# Mutating a minibinder against a bacterial GIY-YIG domain-containing protein

The target was a GIY-YIG domain-containing protein from bacteria.

Target sequence: MELSYVYILRCSDGTYYTGVASNLEKRLVDHQMGEDPKSYTAKRRPVELVWYSEFSDITIAISKEKQIKNWSKFKKEALIAGRYSDLPNLAKKKFN

Starting binder: MTEIETLKEFIEQLKVFRKEVERLEKMKGAAKSAVRLAQMQVEITERFLFKLIGRIAKKLSKKLAKEAKKEKKFDLKKAEEYYEKLNALQ

A model of the two together, with the target as the first chain:
């Protein structure tokens, strides 16, 4: 079974990038290497992985990526701070 | 910032990320997602460093090759300089 990942990067200018990938590790290395020099993240390196979640269904992952991408900076920061540990469990919060 | 400076910066950053993983793994009650995120950050940084080292090495090798091809007359001092540069890559 192939997993899909939704993730959030914090960029050097303090903005956030939301993405989806089947190979999270490779995708994040590509972002940091600036493999696409015209991309949003290549221009705002270094980037930092600040959140991710796994999905067994790529269609659900894409839907969640679009949902999170449209969130305000405040909502993304709340997710990153650990109020939501996993997208499928958004109704449950974990605080550490 | 040059790629060599970036390499040095991320070597130091990797040390920070590894300490964070150790801290979280020893912390009772640490969220599983927080531990996994920290571990992923280490893995990504290690792979980035490996690829960056390779990119830097490739660029330096190409630069030295171009410099050598521009030599029009044999010059012993230049040959000694190239030896030192090539030896440093071993």
């Amino acid at each position: 079974m192939e997993l899909s990942y939704v993730y959030i990067l914090r960029c050097s200018d303090g903005t956030y990038y939301t993405g989806v990938a089947s190979n999270l590790e490779k995708r994040l290395v590509d972002h940091q290497m600036g493999e696409d020099p015209k991309s949003y993240t290549a221009k705002r390196r270094p980037v930092e992985l600040v959140w991710y979640s796994e999905f067994s269904d790529i269609t659900i992952a894409i839907s969640k990526e679009k949902q999170i991408k449209n969130w305000s900076k405040f909502k993304k920061e709340a997710l990153i701070a650990g109020r939501y540990s996993d997208l499928p469990n958004l109704a449950k919060k974990k605080f550490n | 910032m040059t790629e060599i400076e970036t390499l040095k910066e991320f070597i130091e950053q990797l040390k920070v990320f590894r300490k964070e993983v150790e801290r979280l793994e020893k912390m009772k009650g640490a969220a599983k997602s927080a531990v996994r995120l920290a571990q992923m950050q280490v893995e990504i940084t290690e792979r980035f460093l490996f690829k960056l080292i390779g990119r830097i090495a490739k660029k330096l090798s190409k630069k030295l090759a171009k410099e050598a091809k521009k030599e029009k007359k044999f010059d012993l001092k230049k040959a000694e300089e190239y030896y030192e540069k090539l030896n440093a890559l071993q």

All structures and binding outcomes here were computed, and none was measured in an experiment.

## Step 1: F10→L

In summary, F10→L was predicted to be a large setback. F10, on the binder's first helix, had rested against target Q32 and P46. With leucine there, the binder could not be placed reliably on the target. The branched side chain may have fitted that spot poorly, but there were no dependable new contacts to show why. The starting design remained the current lead.

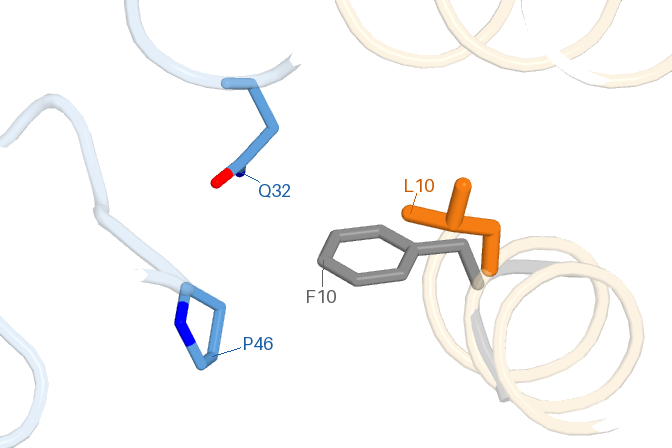
F10→L is overlaid on the earlier pose near target Q32 and P46, with the old side chain gray, the new one orange and target residues blue. Here and below, any dashes link polar atoms that lie close in one sampled model; the text goes by what most predictions agree on, which may be fewer bonds.

## Step 2: R55→L

The computed binding call for R55→L was essentially no change. On the binder's second helix, R55 had packed against target M33, hydrogen-bonded to its backbone and formed a salt bridge with target E35, while sitting near the like charge of target R45. Leucine only grazed M33. Arginine's contacts may have been worth little, or offset by repulsion from R45. The mutation was not kept.

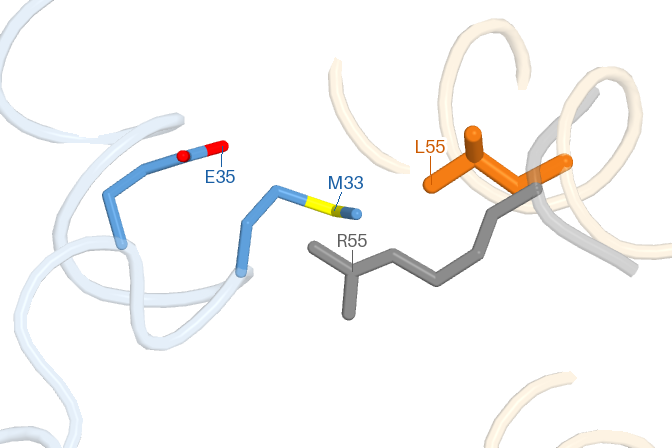
R55→L is shown with target M33 and E35.

## Step 3: L52→A

With L52→A, the binder was predicted to hold the target less firmly. L52, on the second helix, had made only glancing contact with target M33, yet the alanine variant had no well-defined binding position. So slight a contact hardly explained the loss, and leucine may instead have supported the binder's own packing. L52 stayed.

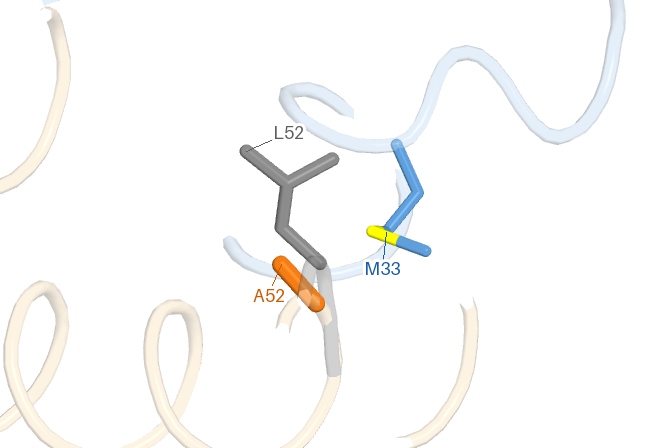
L52→A is shown beside target M33.

## Step 4: L52→I

Set against the current lead, L52→I underperformed in the prediction. Leucine's light touch on target M33 again gave way to an uncertain placement. Isoleucine matches leucine in size and hydrophobicity but branches nearer the backbone and favors helices less, so shape plausibly mattered here. Leucine was retained.

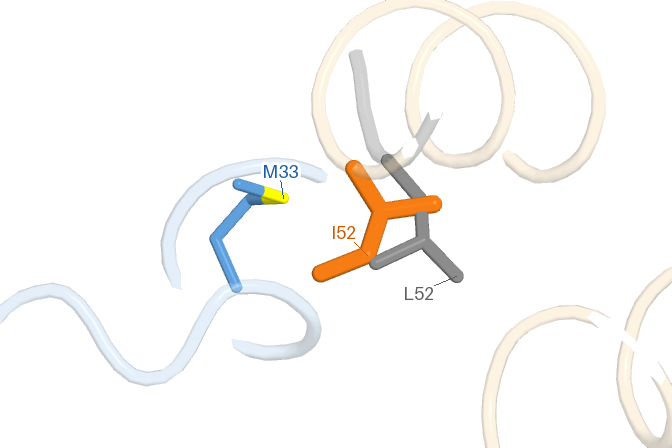
L52→I is shown beside target M33.

## Step 5: R55→E

R55→E amounted to a predicted setback. Arginine had engaged target M33 and E35, whereas the glutamate variant gave no trustworthy complex. Since leucine had been tolerated, losing arginine was unlikely to be the whole cause. More probably, the new negative charge was repelled by target E35. The current lead was unchanged.

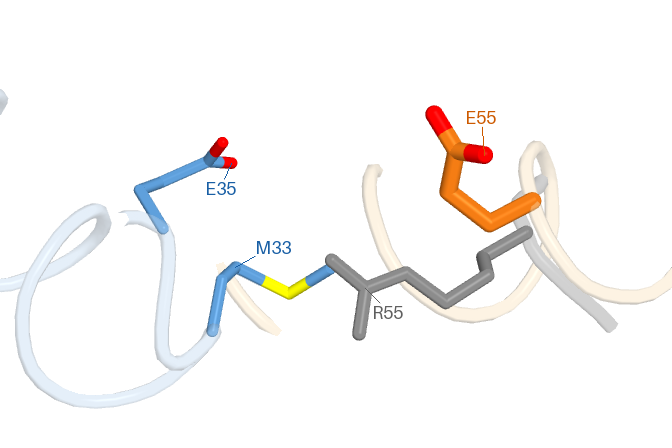
R55→E is shown with target M33 and E35.

## Step 6: Q41→R

For Q41→R, the predicted effect on binding was a gain. Q41, on the second helix, had scarcely reached E48 and L49 on a target strand. Arginine formed a salt bridge with E48 and a hydrogen bond to the backbone of L49, so its longer reach seemed to let it satisfy the strand's polar groups. Elsewhere, binder R55 no longer sat close to target R45. This variant became the current lead.

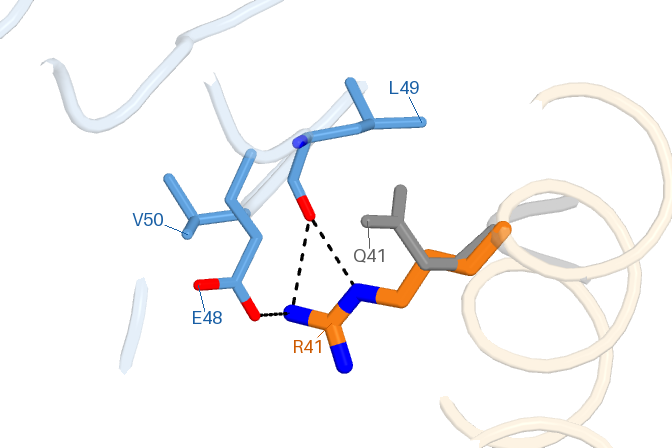
Q41→R is shown with target E48, L49 and V50.

## Step 7: L37→N and E43→S

With L37→N and E43→S together, the binder was expected to grip the target far less firmly. On the second helix, L37 had lain against target L49, V50 and Y52, while E43 had been near the like charge of target E25. No reliable arrangement emerged for the variant. Putting polar asparagine on a hydrophobic patch was a likely cause, although the two mutations were not separated. Both were discarded.

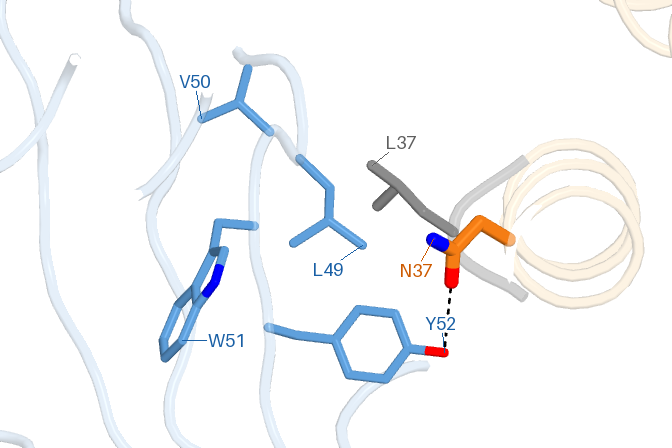
L37→N is shown with target L49, V50, W51 and Y52.

## Step 8: F17→Y

F17→Y outperformed the current lead in predicted binding. F17, on the first helix, had made no lasting contact with the target. Tyrosine hydrogen-bonded to target E48, and binder R41 now packed against that glutamate too. The added hydroxyl apparently gave the ring a way to reach a polar partner while preserving its bulk. The new current lead carried both Q41→R and F17→Y.

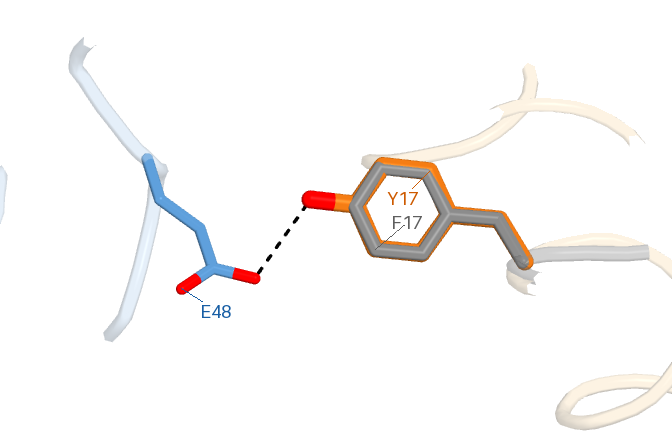
F17→Y is shown beside target E48.

## Step 9: F48→L and R55→H

Taken together, F48→L and R55→H were a computed setback. F48, on the second helix, had covered target Q32 and M33, and leucine touched both of these as well as V29. Histidine at binder position 55 lost arginine's packing and backbone hydrogen bond with target M33 and found no stable substitute. Binder L52 settled against M33, while binder I44 lost target L49. Either mutation could have been responsible, and neither was carried forward.

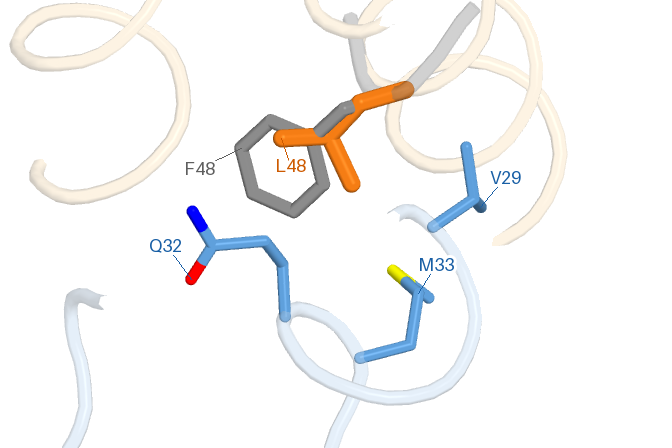
F48→L is shown with target V29, Q32 and M33.

## Step 10: L37→Y

The modelled binding call for L37→Y was a large loss. Leucine had fitted against target L49, V50 and Y52, but tyrosine left the binder without a convincing placement. The larger ring and its hydroxyl may not have been accommodated. Together with step 7, this suggested that the patch preferred a nonpolar side chain of moderate size. L37 stayed.

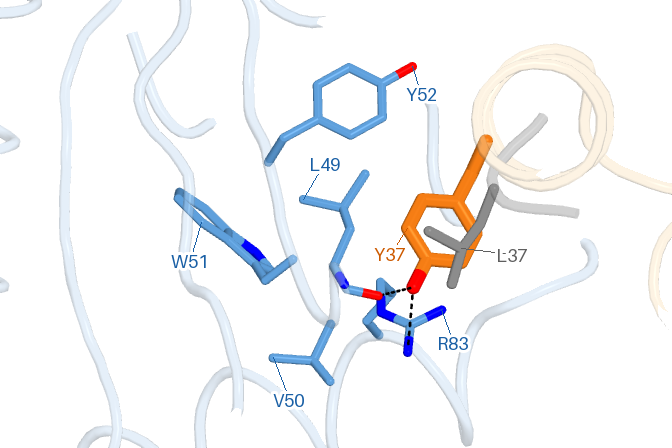
L37→Y is shown with target L49, V50, W51, Y52 and R83.

## Step 11: R41→H

With R41→H, the binder was predicted to hold the target about as firmly. Histidine lost the salt bridge to target E48 but still packed there, kept the hydrogen bond to the backbone of target L49 and reached target L90. Binder E20 and L24 gained contact with target L87, and binder R23 hydrogen-bonded to the backbone of target D86. Meanwhile, binder M40 lost target E25, and binder I44 lost target L49.

The shared backbone hydrogen bond may have mattered more than the charge, or the new contacts may have compensated for the losses. The current lead kept R41.

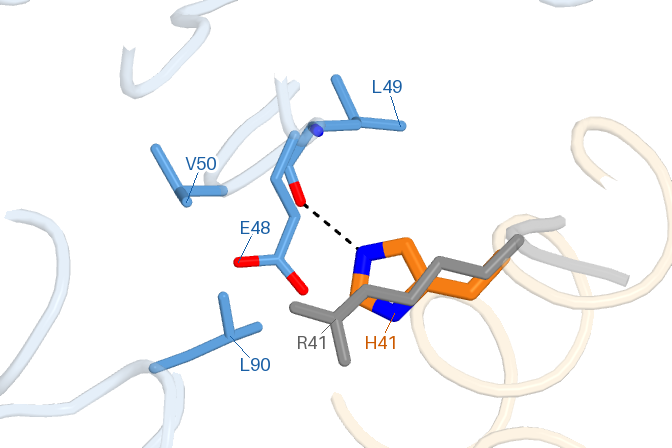
R41→H is shown with target E48, L49, V50 and L90.

## Step 12: R47→K

R47→K roughly matched the current lead in the prediction. In that design, R47 on the second helix had leaned on target V29. Lysine instead packed against target E25 and formed a salt bridge with it. One long, positive side chain seemed to serve as well as the other, and R47 was retained.

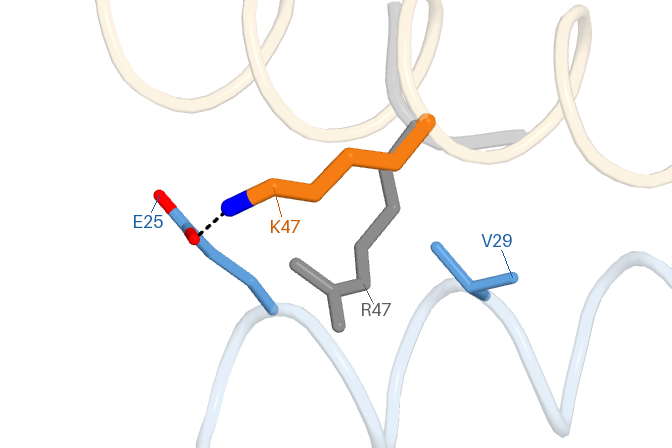
R47→K is shown with target E25 and V29.

## Step 13: Y17→H

The predicted result of Y17→H was a setback. Tyrosine's hydrogen bond to target E48 disappeared, and histidine made no persistent contact. Histidine can donate hydrogen bonds too, but it was probably too short to span this gap. Y17 stayed.

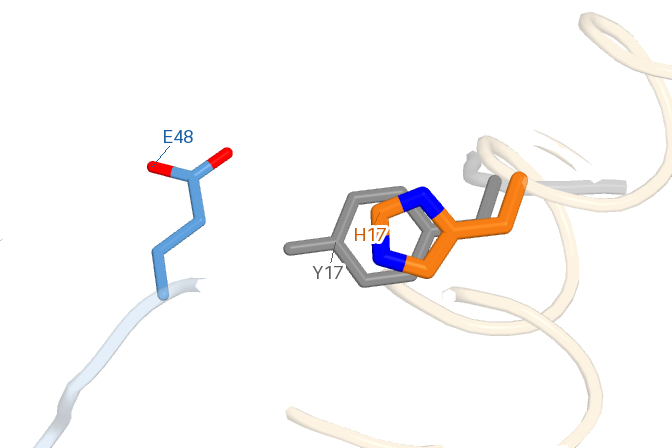
Y17→H is shown beside target E48.

## Step 14: F48→D

For F48→D, the computed effect on binding was a large loss. Phenylalanine had lain across target Q32 and M33, and the aspartate variant could not be positioned with any certainty. A short, charged side chain would cover little of that surface and be costly to bury beside methionine, which plausibly explained the drop. The mutation was discarded.

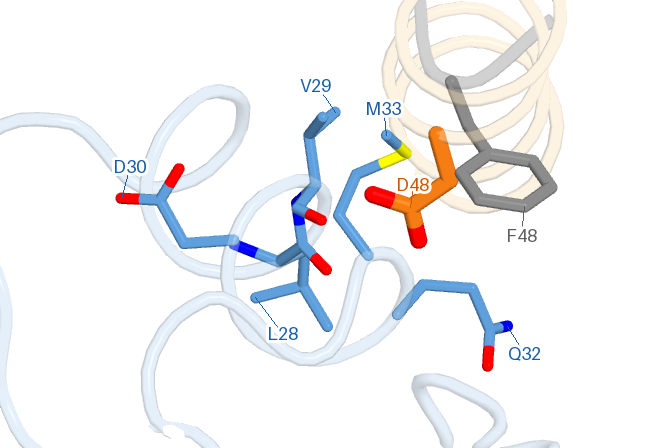
F48→D is overlaid on the earlier pose with target L28, V29, D30, Q32 and M33.

## Step 15: E43→Q and I44→M

With E43→Q and I44→M, the binder's expected hold on the target was about the same. Glutamine removed the negative charge near target E25 and only brushed that residue. Next to it on the second helix, I44 had contacted target E25, L28 and L49, of which methionine kept just L28. Binder R41 gained packing against target L49, and binder F48 against target V29. The effects may have cancelled, or each may have been small. Neither mutation was kept.

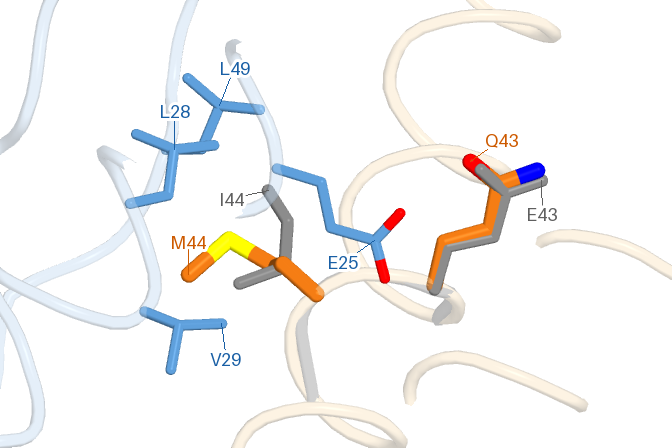
I44→M and E43→Q are shown with target E25, L28, V29 and L49.

## Step 16: F10→Q and I44→V

The pair F10→Q and I44→V far outperformed the current lead in predicted binding. Glutamine only skimmed target Q32 and P46, where phenylalanine had packed. Valine kept target E25 and L28 but lost L49, against which binder R41 now packed. Binder K51 lost its contact with target V29.

These mostly lighter contacts did not explain so large a gain, and neither mutation could be credited alone. The result did show that position 10 need not be aromatic in this setting, despite the loss with leucine in step 1. Both mutations were carried forward.

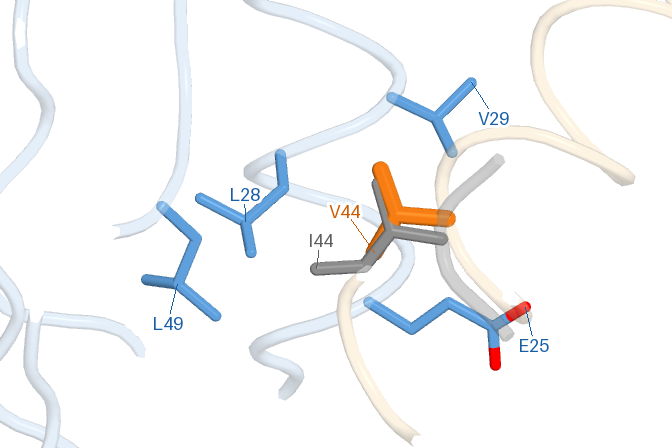
I44→V is shown with target E25, L28, V29 and L49.

## The design with F10→Q, F17→Y, Q41→R and I44→V

The best design overall combined these four mutations. It ranked far above the start in predicted binding, and its interface was modelled with confidence.

Final binder: MTEIETLKEQIEQLKVYRKEVERLEKMKGAAKSAVRLAQMRVEVTERFLFKLIGRIAKKLSKKLAKEAKKEKKFDLKKAEEYYEKLNALQ

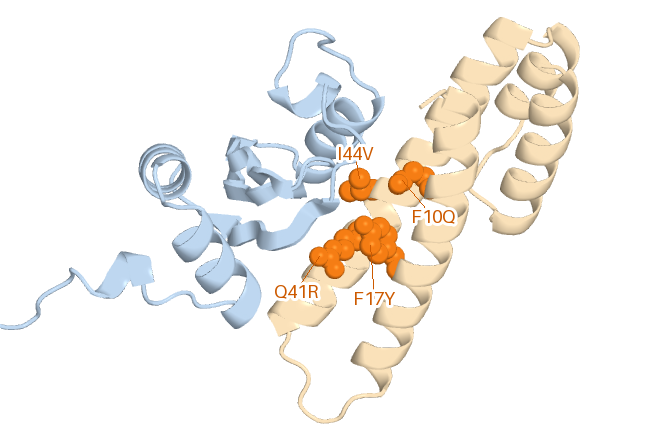
The whole final complex is shown with the target pale blue, the binder pale orange and the side chains that differ from the start as orange spheres.

## What the predictions favored for this target

The binder's second helix carried most of the interface, largely through nonpolar side chains. Binder L37 covered target L49, V50 and Y52, binder F48 covered target Q32 and M33, and binder M40 and V44 filled the stretch between them. The predictions favored leucine at 37 and phenylalanine at 48, while 44 accepted several nonpolar residues in paired mutations. M40 was never varied. Leucine was also preferred at binder position 52, despite its slight contact.

Along the target strand, the predictions favored hydrogen-bond donors with enough reach: tyrosine at binder position 17 for target E48, and arginine or histidine at 41 for the backbone of target L49. The salt bridge from R41 appeared dispensable and was absent from the final complex. Binder position 47 accepted arginine or lysine, and 55 accepted arginine or leucine. Glutamine at 10 was supported only in combination with valine at 44.

The binder residues to avoid, on these predictions, were acidic ones at 48 or 55, tyrosine and probably asparagine at 37, alanine or isoleucine at 52, histidine at 17 and leucine at 10.